Client: Start with the two sequences.
Target: MANNYWMIVQTEENYKITSDRGFDLVGLTKRQRKRAQRMEPEDRLLFYISGSRKWAASAYVESECFEDEEIIWESIGTRNEIYPYRAKIRKGIALKPDKYINGLELGPTLEYTKRWSPKLWYLAFVDTIHLLPQRDFNLIENEMRRTLKKKLVEVKAENDS
Starting binder, 71 residues: QEEEEDEWLEEFYEEAFEFIEENAEDNDMSLEELLEMFRQFLKSINPSDYDDVDDVLEEFKEMIQMYREYQ

Folding the sequences together gives this model.
Amino acid sequence: MANNYWMIVQTEENYKITSDRGFDLVGLTKRQRKRAQRMEPEDRLLFYISGSRKWAASAYVESECFEDEEIIWESIGTRNEIYPYRAKIRKGIALKPDKYINGLELGPTLEYTKRWSPKLWYLAFVDTIHLLPQRDFNLIENEMRRTLKKKLVEVKAENDS
Amino acid sequence: QEEEEDEWLEEFYEEAFEFIEENAEDNDMSLEELLEMFRQFLKSINPSDYDDVDDVLEEFKEMIQMYREYQ
Repeated sequence: MANNYWMIVQTEENYKITSDRGFDLVGLTKRQRKRAQRMEPEDRLLFYISGSRKWAASAYVESECFEDEEIIWESIGTRNEIYPYRAKIRKGIALKPDKYINGLELGPTLEYTKRWSPKLWYLAFVDTIHLLPQRDFNLIENEMRRTLKKKLVEVKAENDS
Repeated sequence: QEEEEDEWLEEFYEEAFEFIEENAEDNDMSLEELLEMFRQFLKSINPSDYDDVDDVLEEFKEMIQMYREYQ
């Protein structure tokens, strides 16, 4: 069984909606139909915020793709987008905004971005859904784990005595 | 089926080159920059992931917008 590792690109506003719902659902654009339909249970997700170029969270896919017209996420520009291709998900790691993983250091080093010059790595992330090499997914998610471990140590130190 | 994919790609190239020519004349990007970005874009996509040529063109135009925004 080969799991896929996906990256979902969202605006700050739409990521906030996903996060506020507790990471129960991901929605993809009409343009992304074919990629969305490749998502399967046990696949992994990584959330990237396009404006700030940071990774914020990871998740697990829990359903196959289904279509729904309920308005959840905000459309960008004039497209009247409703993000109709959806999958149920559950939260993996979710960071607070001050701990998001900055793309400037890791972005240029990824296998996914290596075709792009180091200054233009962010162009590899045009579009809302990307199939990542497992190595890239693990690199970023491990950095999230390190960030959580560091925060727990800081909180523990503050609360002593 | 194969012939339909070849015709689809030819339509995409024609429309993409038209966009490149129009934007090279009156914007911050030279023709050489646009062609290089087009070459990189082509390497980054799988045509079978898209329903039609307009979706691919829209994605290419968004990449150009992203480049301009972050210059």
What are we looking at, and where does the binder sit?

Consultant: The target is an EVE domain-containing protein from Chloroflexota. Everything here, structures and outcomes alike, is computed; nothing has been measured, so real binding remains unknown.

The target's site has two characters. One side is strongly basic: R31, R33, K34 and R35, with R79 nearby. The other is greasy and aromatic: W116, L120, Y122, L123 and V126. D127 is an acidic spot close to R31, and R53 lies near Y122.

The binder matches this split. Its loop sets D49 against R35 and D51 against R33, while the backbones of S48 and Y50 hydrogen-bond to K34. On helix 3, E58 and E62 form salt bridges with R31, and E62 also reaches R79. M63, M66, Y67 and Y70 cover the greasy side, and Q40 on helix 2 rests against W116. This starting design is the first baseline.

Client: Take M to F at position 66. What does the methionine do, and does the swap help?

Consultant: The binder's M66 lies on helix 3 against the target's Y122, L123 and V126. The change is disfavored by the calculation, so the baseline stands. F66 keeps all three contacts, but S48 loses its backbone hydrogen bond to K34 and Y70 loses Y122. A bulkier, stiffer ring probably fits less easily among its neighbors.

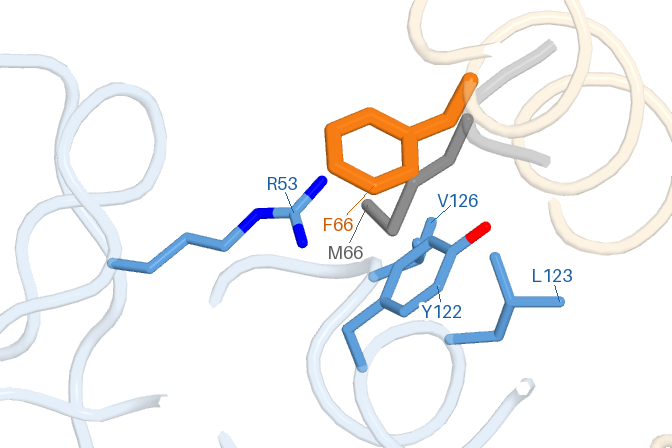
M to F at position 66, with the old side chain gray, the new one orange and target residues R53, Y122, L123 and V126 blue. Only one of the repeated predictions is pictured each time, with dashes for its possible hydrogen bonds; a bond that most other predictions lack is treated as absent in the text.

Client: Next, three changes together: M to E at position 37, D to N at position 55 and E to K at position 62.

Consultant: M37 has only marginal contact with the target's L123, D55 sits against R31, and E62 bridges R31 and R79. Predicted binding is greatly reduced, and the baseline is kept. The model no longer places the binder with any confidence, so there are no new contacts to read. Turning an acid into a base opposite two arginines is a likely contributor, but this design cannot separate the three changes.

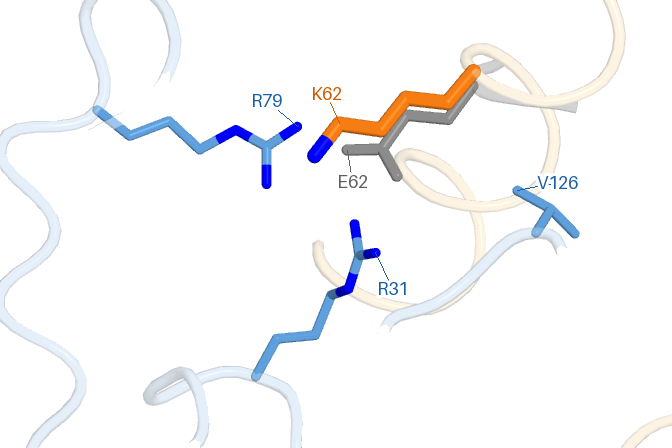
E to K at position 62, one of the three changes, laid onto the earlier pose beside target residues R31, R79 and V126.

Client: What about Y to Q at position 67?

Consultant: Y67 is a helix 3 residue whose ring lies against the target's L120 and L123. With glutamine there, the complex is predicted to be strongly destabilized, and the baseline is unchanged. No reliable pose remains. Glutamine is polar and has no ring, which probably suits two leucines poorly.

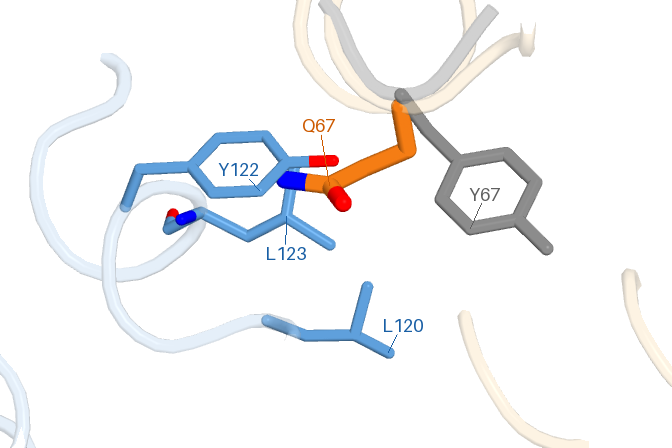
Y to Q at position 67, laid onto the earlier pose beside target residues L120, Y122 and L123.

Client: Now S to R at position 44, E to Y at position 58 and E to P at position 62, all at once.

Consultant: S44 only grazes the target's R115. E58 pairs with R31, and E62 with both R31 and R79. The calculation strongly disfavors this design, so nothing is carried forward, and the binder's placement becomes uncertain. Two acids facing arginines disappear together, and proline is also a poor residue inside a helix. Either could matter; the combination doesn't say which.

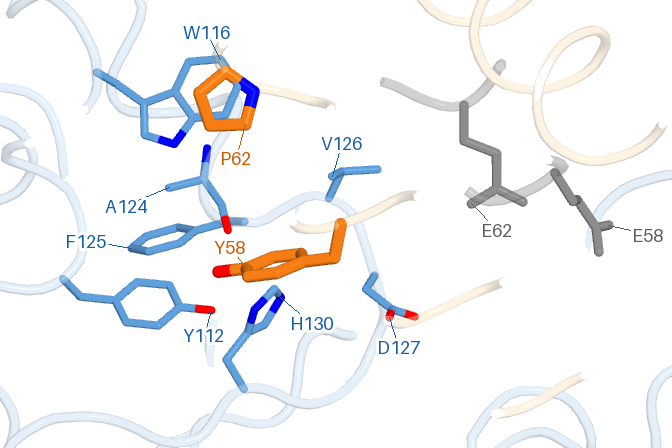
E to Y at position 58 and E to P at position 62, laid onto the earlier pose near target residues W116, V126 and D127.

Client: Try the loop: Y to K at position 50.

Consultant: Y50's listed contact is a hydrogen bond from its backbone to the target's K34. Predicted binding is far weaker with lysine, and the baseline remains. The model finds no trustworthy arrangement. A backbone bond doesn't strictly need a tyrosine, so the likelier problem is another positive charge beside a basic patch.

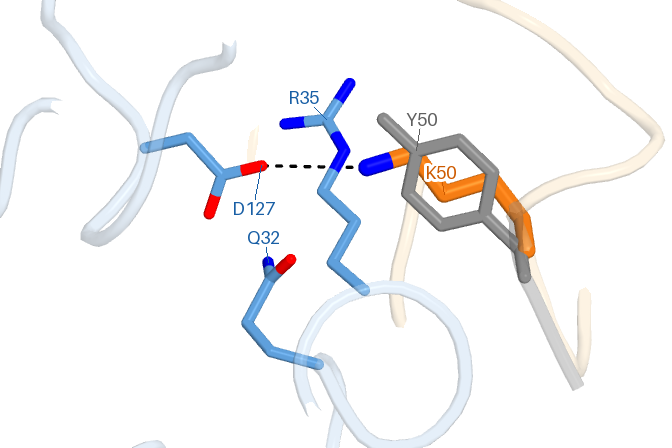
Y to K at position 50, near target residues Q32, R35 and D127.

Client: And Q to T at position 40, Y to F at position 50 and M to T at position 63 together?

Consultant: Q40 rests against W116, Y50 offers its backbone to K34, and M63 touches W116, L123 and V126. Together, these changes are predicted to destabilize the complex severely, so the baseline stays. The pose is lost here too. Two side chains that cover W116 become small threonines, which may leave that ring poorly covered, though no single change can be blamed.

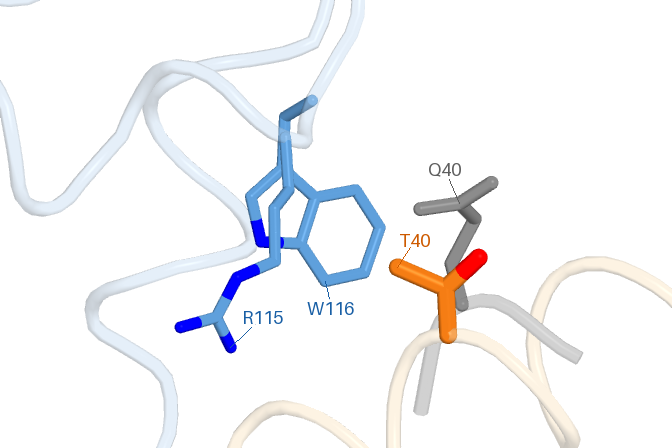
Q to T at position 40, laid onto the earlier pose beside target residues R115 and W116.

Client: Then M to I at position 63, M to E at position 66 and Y to F at position 67.

Consultant: All three belong to the greasy face of helix 3: M63 against W116, L123 and V126, M66 against Y122, L123 and V126, and Y67 against L120 and L123. Predicted binding is essentially unchanged, and the baseline is retained. Each new residue keeps its predecessor's contacts, and E66 adds a salt bridge with R53. Q40 and F41 gain contacts at S117 and W116, while D49 loses its salt bridge with R35. Gains and losses may simply offset each other.

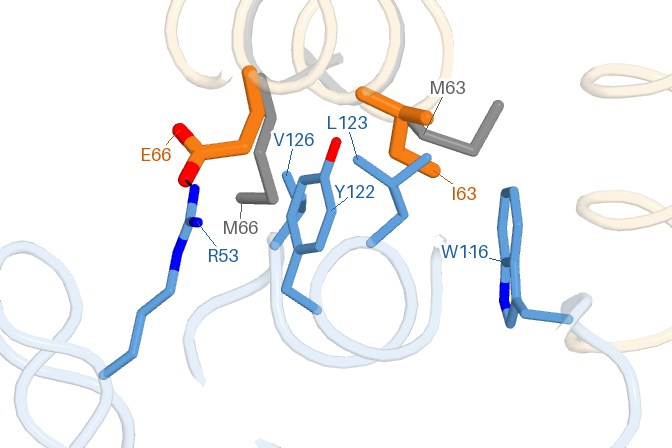
M to I at position 63 and M to E at position 66, near target residues R53, W116, Y122, L123 and V126.

Client: Consider K to R at position 43, D to N at position 49 and E to K at position 62.

Consultant: K43 has no steady partner on the target, D49 pairs with R35, and E62 pairs with R31 and R79. This design falls far below the baseline in predicted binding and is dropped, with no dependable pose. Two acids facing the basic patch are gone, one neutralized and one reversed, which plausibly hurts. Their shares can't be told apart here.

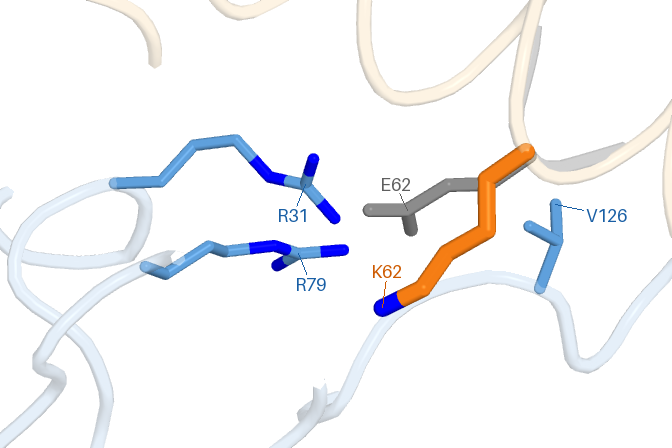
E to K at position 62, one of three changes, laid onto the earlier pose beside target residues R31, R79 and V126.

Client: So test E to K at position 62 alone.

Consultant: That isolates the residue bridging R31 and R79. The single change is strongly disfavored by the calculation, and the baseline holds. The binder again loses its confident placement, probably because lysine repels the arginines that glutamate attracts. This change alone is enough to cause a collapse like those of the two combinations containing it, so their other changes remain unjudged.

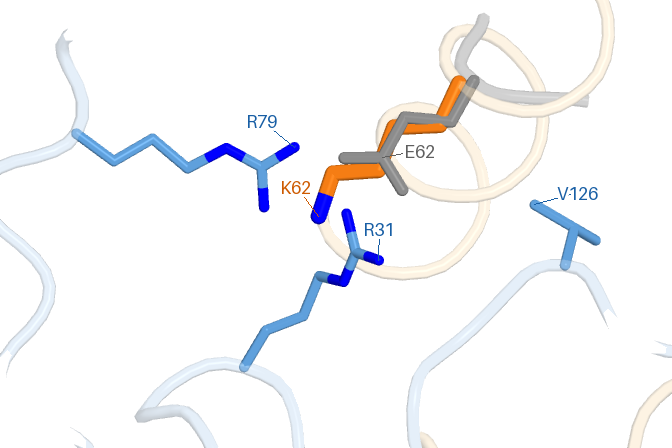
E to K at position 62 alone, laid onto the earlier pose beside target residues R31, R79 and V126.

Client: D to R at position 49?

Consultant: D49 is the loop acid that pairs with the target's R35. Predicted binding is drastically reduced, so the aspartate stays in the baseline. No firm pose survives. Arginine facing arginine replaces attraction with repulsion, the likely cause.

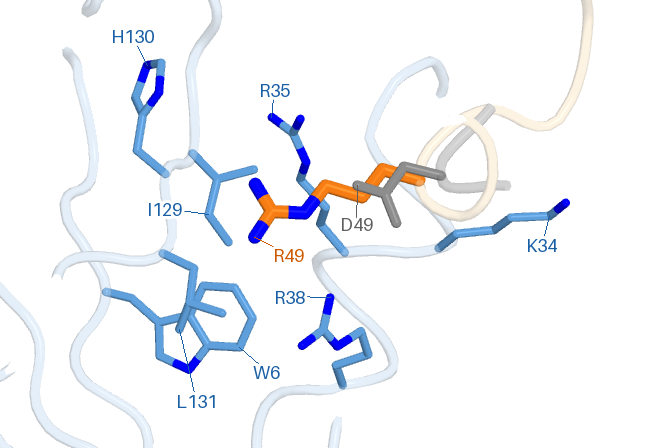
D to R at position 49, laid onto the earlier pose near target residues K34, R35 and R38.

Client: E to K at position 59 looks different, since that glutamate sits near an acid.

Consultant: It does: E59 touches V126 and D127, and its charge matches D127's. Even so, lysine is predicted to destabilize the complex badly, and the baseline is unchanged. The pose is no longer reliable. Attraction to D127 evidently isn't enough in the model; nearby R31 may make a positive charge unwelcome.

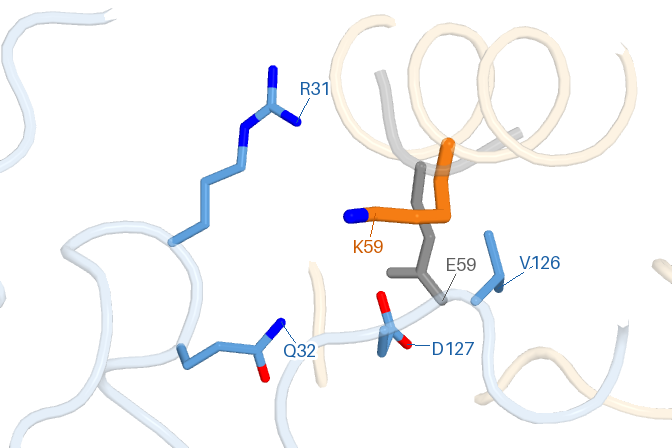
E to K at position 59, near target residues R31, Q32, V126 and D127.

Client: On helix 2, F to I at position 41?

Consultant: F41 has only slight contact with W116 in this baseline. Predicted binding is about the same, and the phenylalanine is kept. I41 has no steady contact, and the binder adopts a different pose, so a residue-by-residue comparison means little. With so little contact to lose, a small effect is unsurprising.

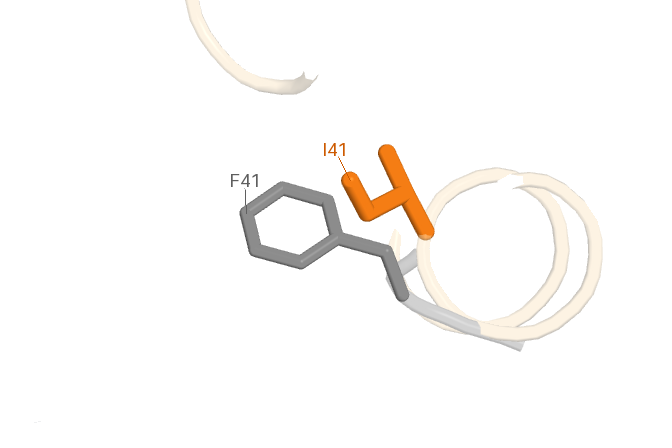
F to I at position 41, where no target residue is close enough to be drawn.

Client: D to Y at position 51, Y to I at position 67 and Q to W at position 71?

Consultant: D51 pairs with R33, Y67 covers L120 and L123, and Q71 just reaches Y122. The set is heavily disfavored by the calculation and is not adopted. No settled pose emerges. Losing the acid opposite R33 and the ring over the leucines are both plausible causes, but neither is isolated.

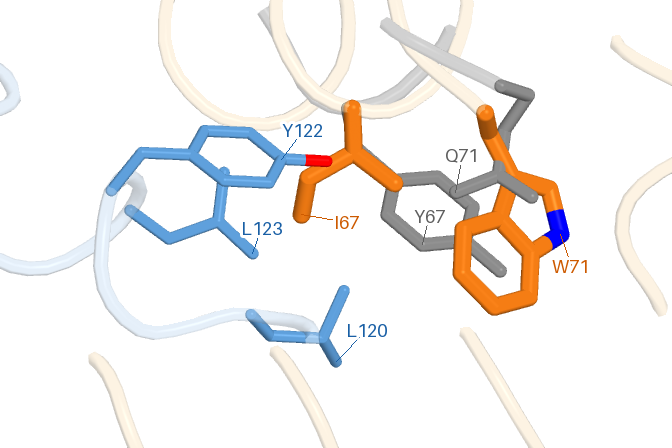
Y to I at position 67 and Q to W at position 71, laid onto the earlier pose beside target residues L120, Y122 and L123.

Client: Now M to I at position 63 by itself.

Consultant: M63 touches W116, L123 and V126. The change is favored by the calculation, so I63 joins the baseline. It keeps the same three contacts, while Q40 now bonds to the backbone of S117 and F41 and S44 rest against W116. E58 loses its salt bridge with R31. A compact greasy side chain probably lets helix 2 cover the tryptophan better. In the earlier trio, then, the changes at 66 and 67 may have cancelled this benefit.

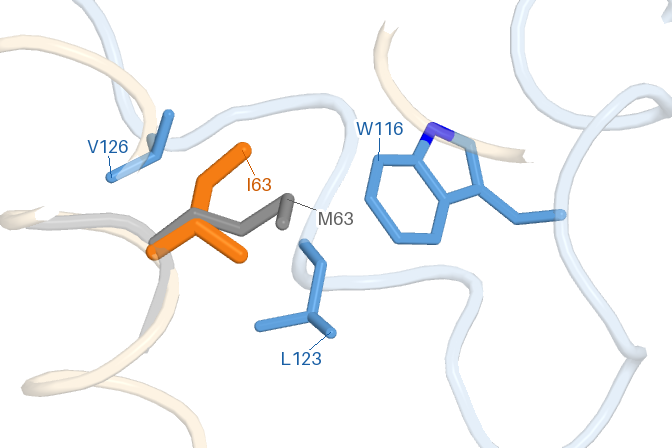
M to I at position 63, beside target residues W116, L123 and V126.

Client: With I63 in place, E to V at position 59?

Consultant: E59 still lies by V126 and D127, its charge like that of D127. Predicted binding is improved, and V59 is carried forward. It contacts R31 and D127, and E58 regains its salt bridge with R31. Valine probably helps by removing the clash of like charges without bringing a positive charge near R31, as lysine does.

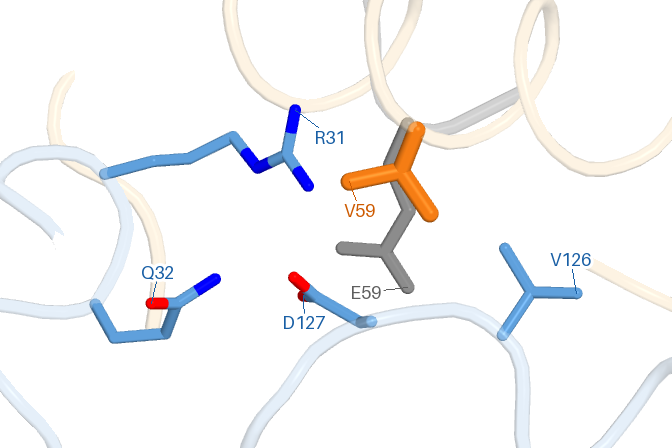
E to V at position 59, near target residues R31, Q32, V126 and D127.

Client: Return to F to I at position 41, on this new baseline.

Consultant: F41 now sits squarely against W116. This time predicted binding is weaker, and F41 stays. I41 still touches W116 and Y50 gains a hydrogen bond to D127, but V59 loses its contact with D127. An aromatic ring likely covers tryptophan better than isoleucine, which matters more now that the contact is established.

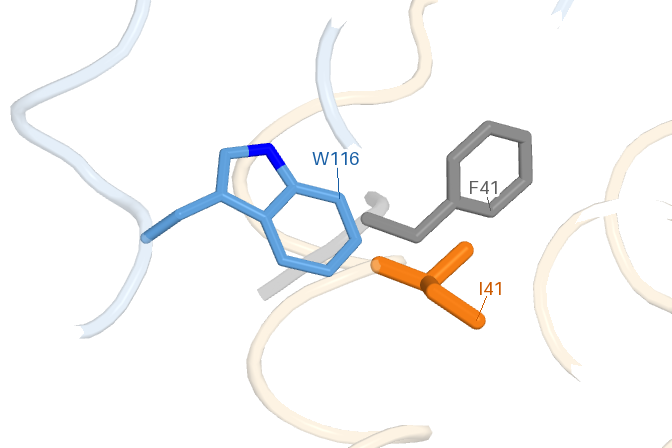
F to I at position 41 on the newer baseline, beside target residue W116.

Client: And M to I at position 37, E to D at position 62 and Y to S at position 70?

Consultant: M37 is at the edge of W116, L120 and L123. E62 bridges R31 and R79 but lies near D127, and Y70 contacts R53 and Y122. The trio is predicted to stabilize the complex, and all three changes enter the baseline. I37 rests on W116, D62 keeps both salt bridges, and S70 hydrogen-bonds to R53 while still touching Y122. Y50 gains hydrogen bonds to R35 and D127. Keeping the acid at 62 probably matters, but credit for the gain can't be divided.

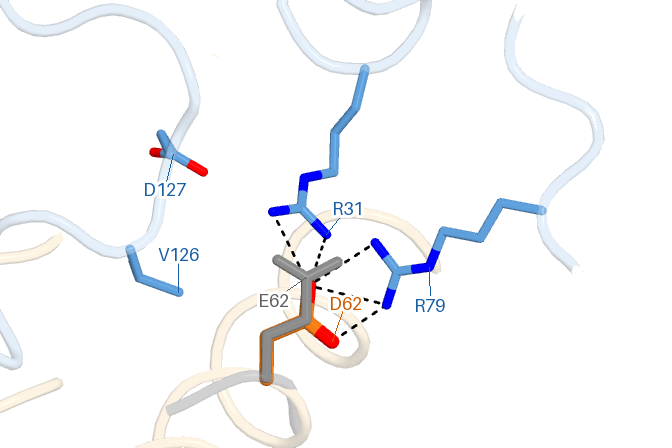
E to D at position 62, one of three changes, near target residues R31, R79, V126 and D127.

Client: Which design is best overall?

Consultant: The current baseline, with I37, V59, D62, I63 and S70. Its predicted binding is far stronger than the starting design's.
Best design: QEEEEDEWLEEFYEEAFEFIEENAEDNDMSLEELLEIFRQFLKSINPSDYDDVDDVLEVFKDIIQMYRESQ

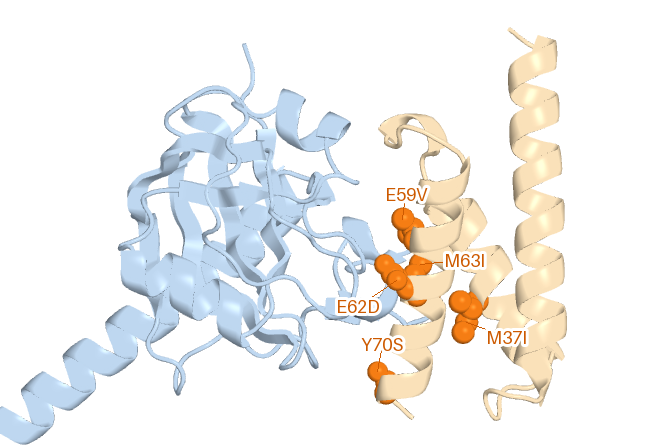
The whole best complex, with the target pale blue, the binder pale orange and the changed side chains as orange spheres.

Client: What does this target want from a binder?

Consultant: The predictions favor acids facing the basic patch. D49 opposite R35 and an acid at 62 opposite R31 and R79 have the clearest support, since reversing either charge alone is ruinous in the model. D51 and E58 make similar pairs, but they change only within combinations. Avoid adding positive charge here, including at 50 and 59. Position 59 prefers a small greasy residue to either charge tried.

Over the greasy side, the predictions favor isoleucine at 63 and an aromatic at 67: glutamine fails there alone, isoleucine fails in a combination, and phenylalanine is tolerated in one. Methionine beats phenylalanine at 66, while glutamate there is tested only in company. Phenylalanine at 41 earns its place once it rests against W116. Isoleucine at 37 and serine at 70 come with a gain, but their separate worth is unknown.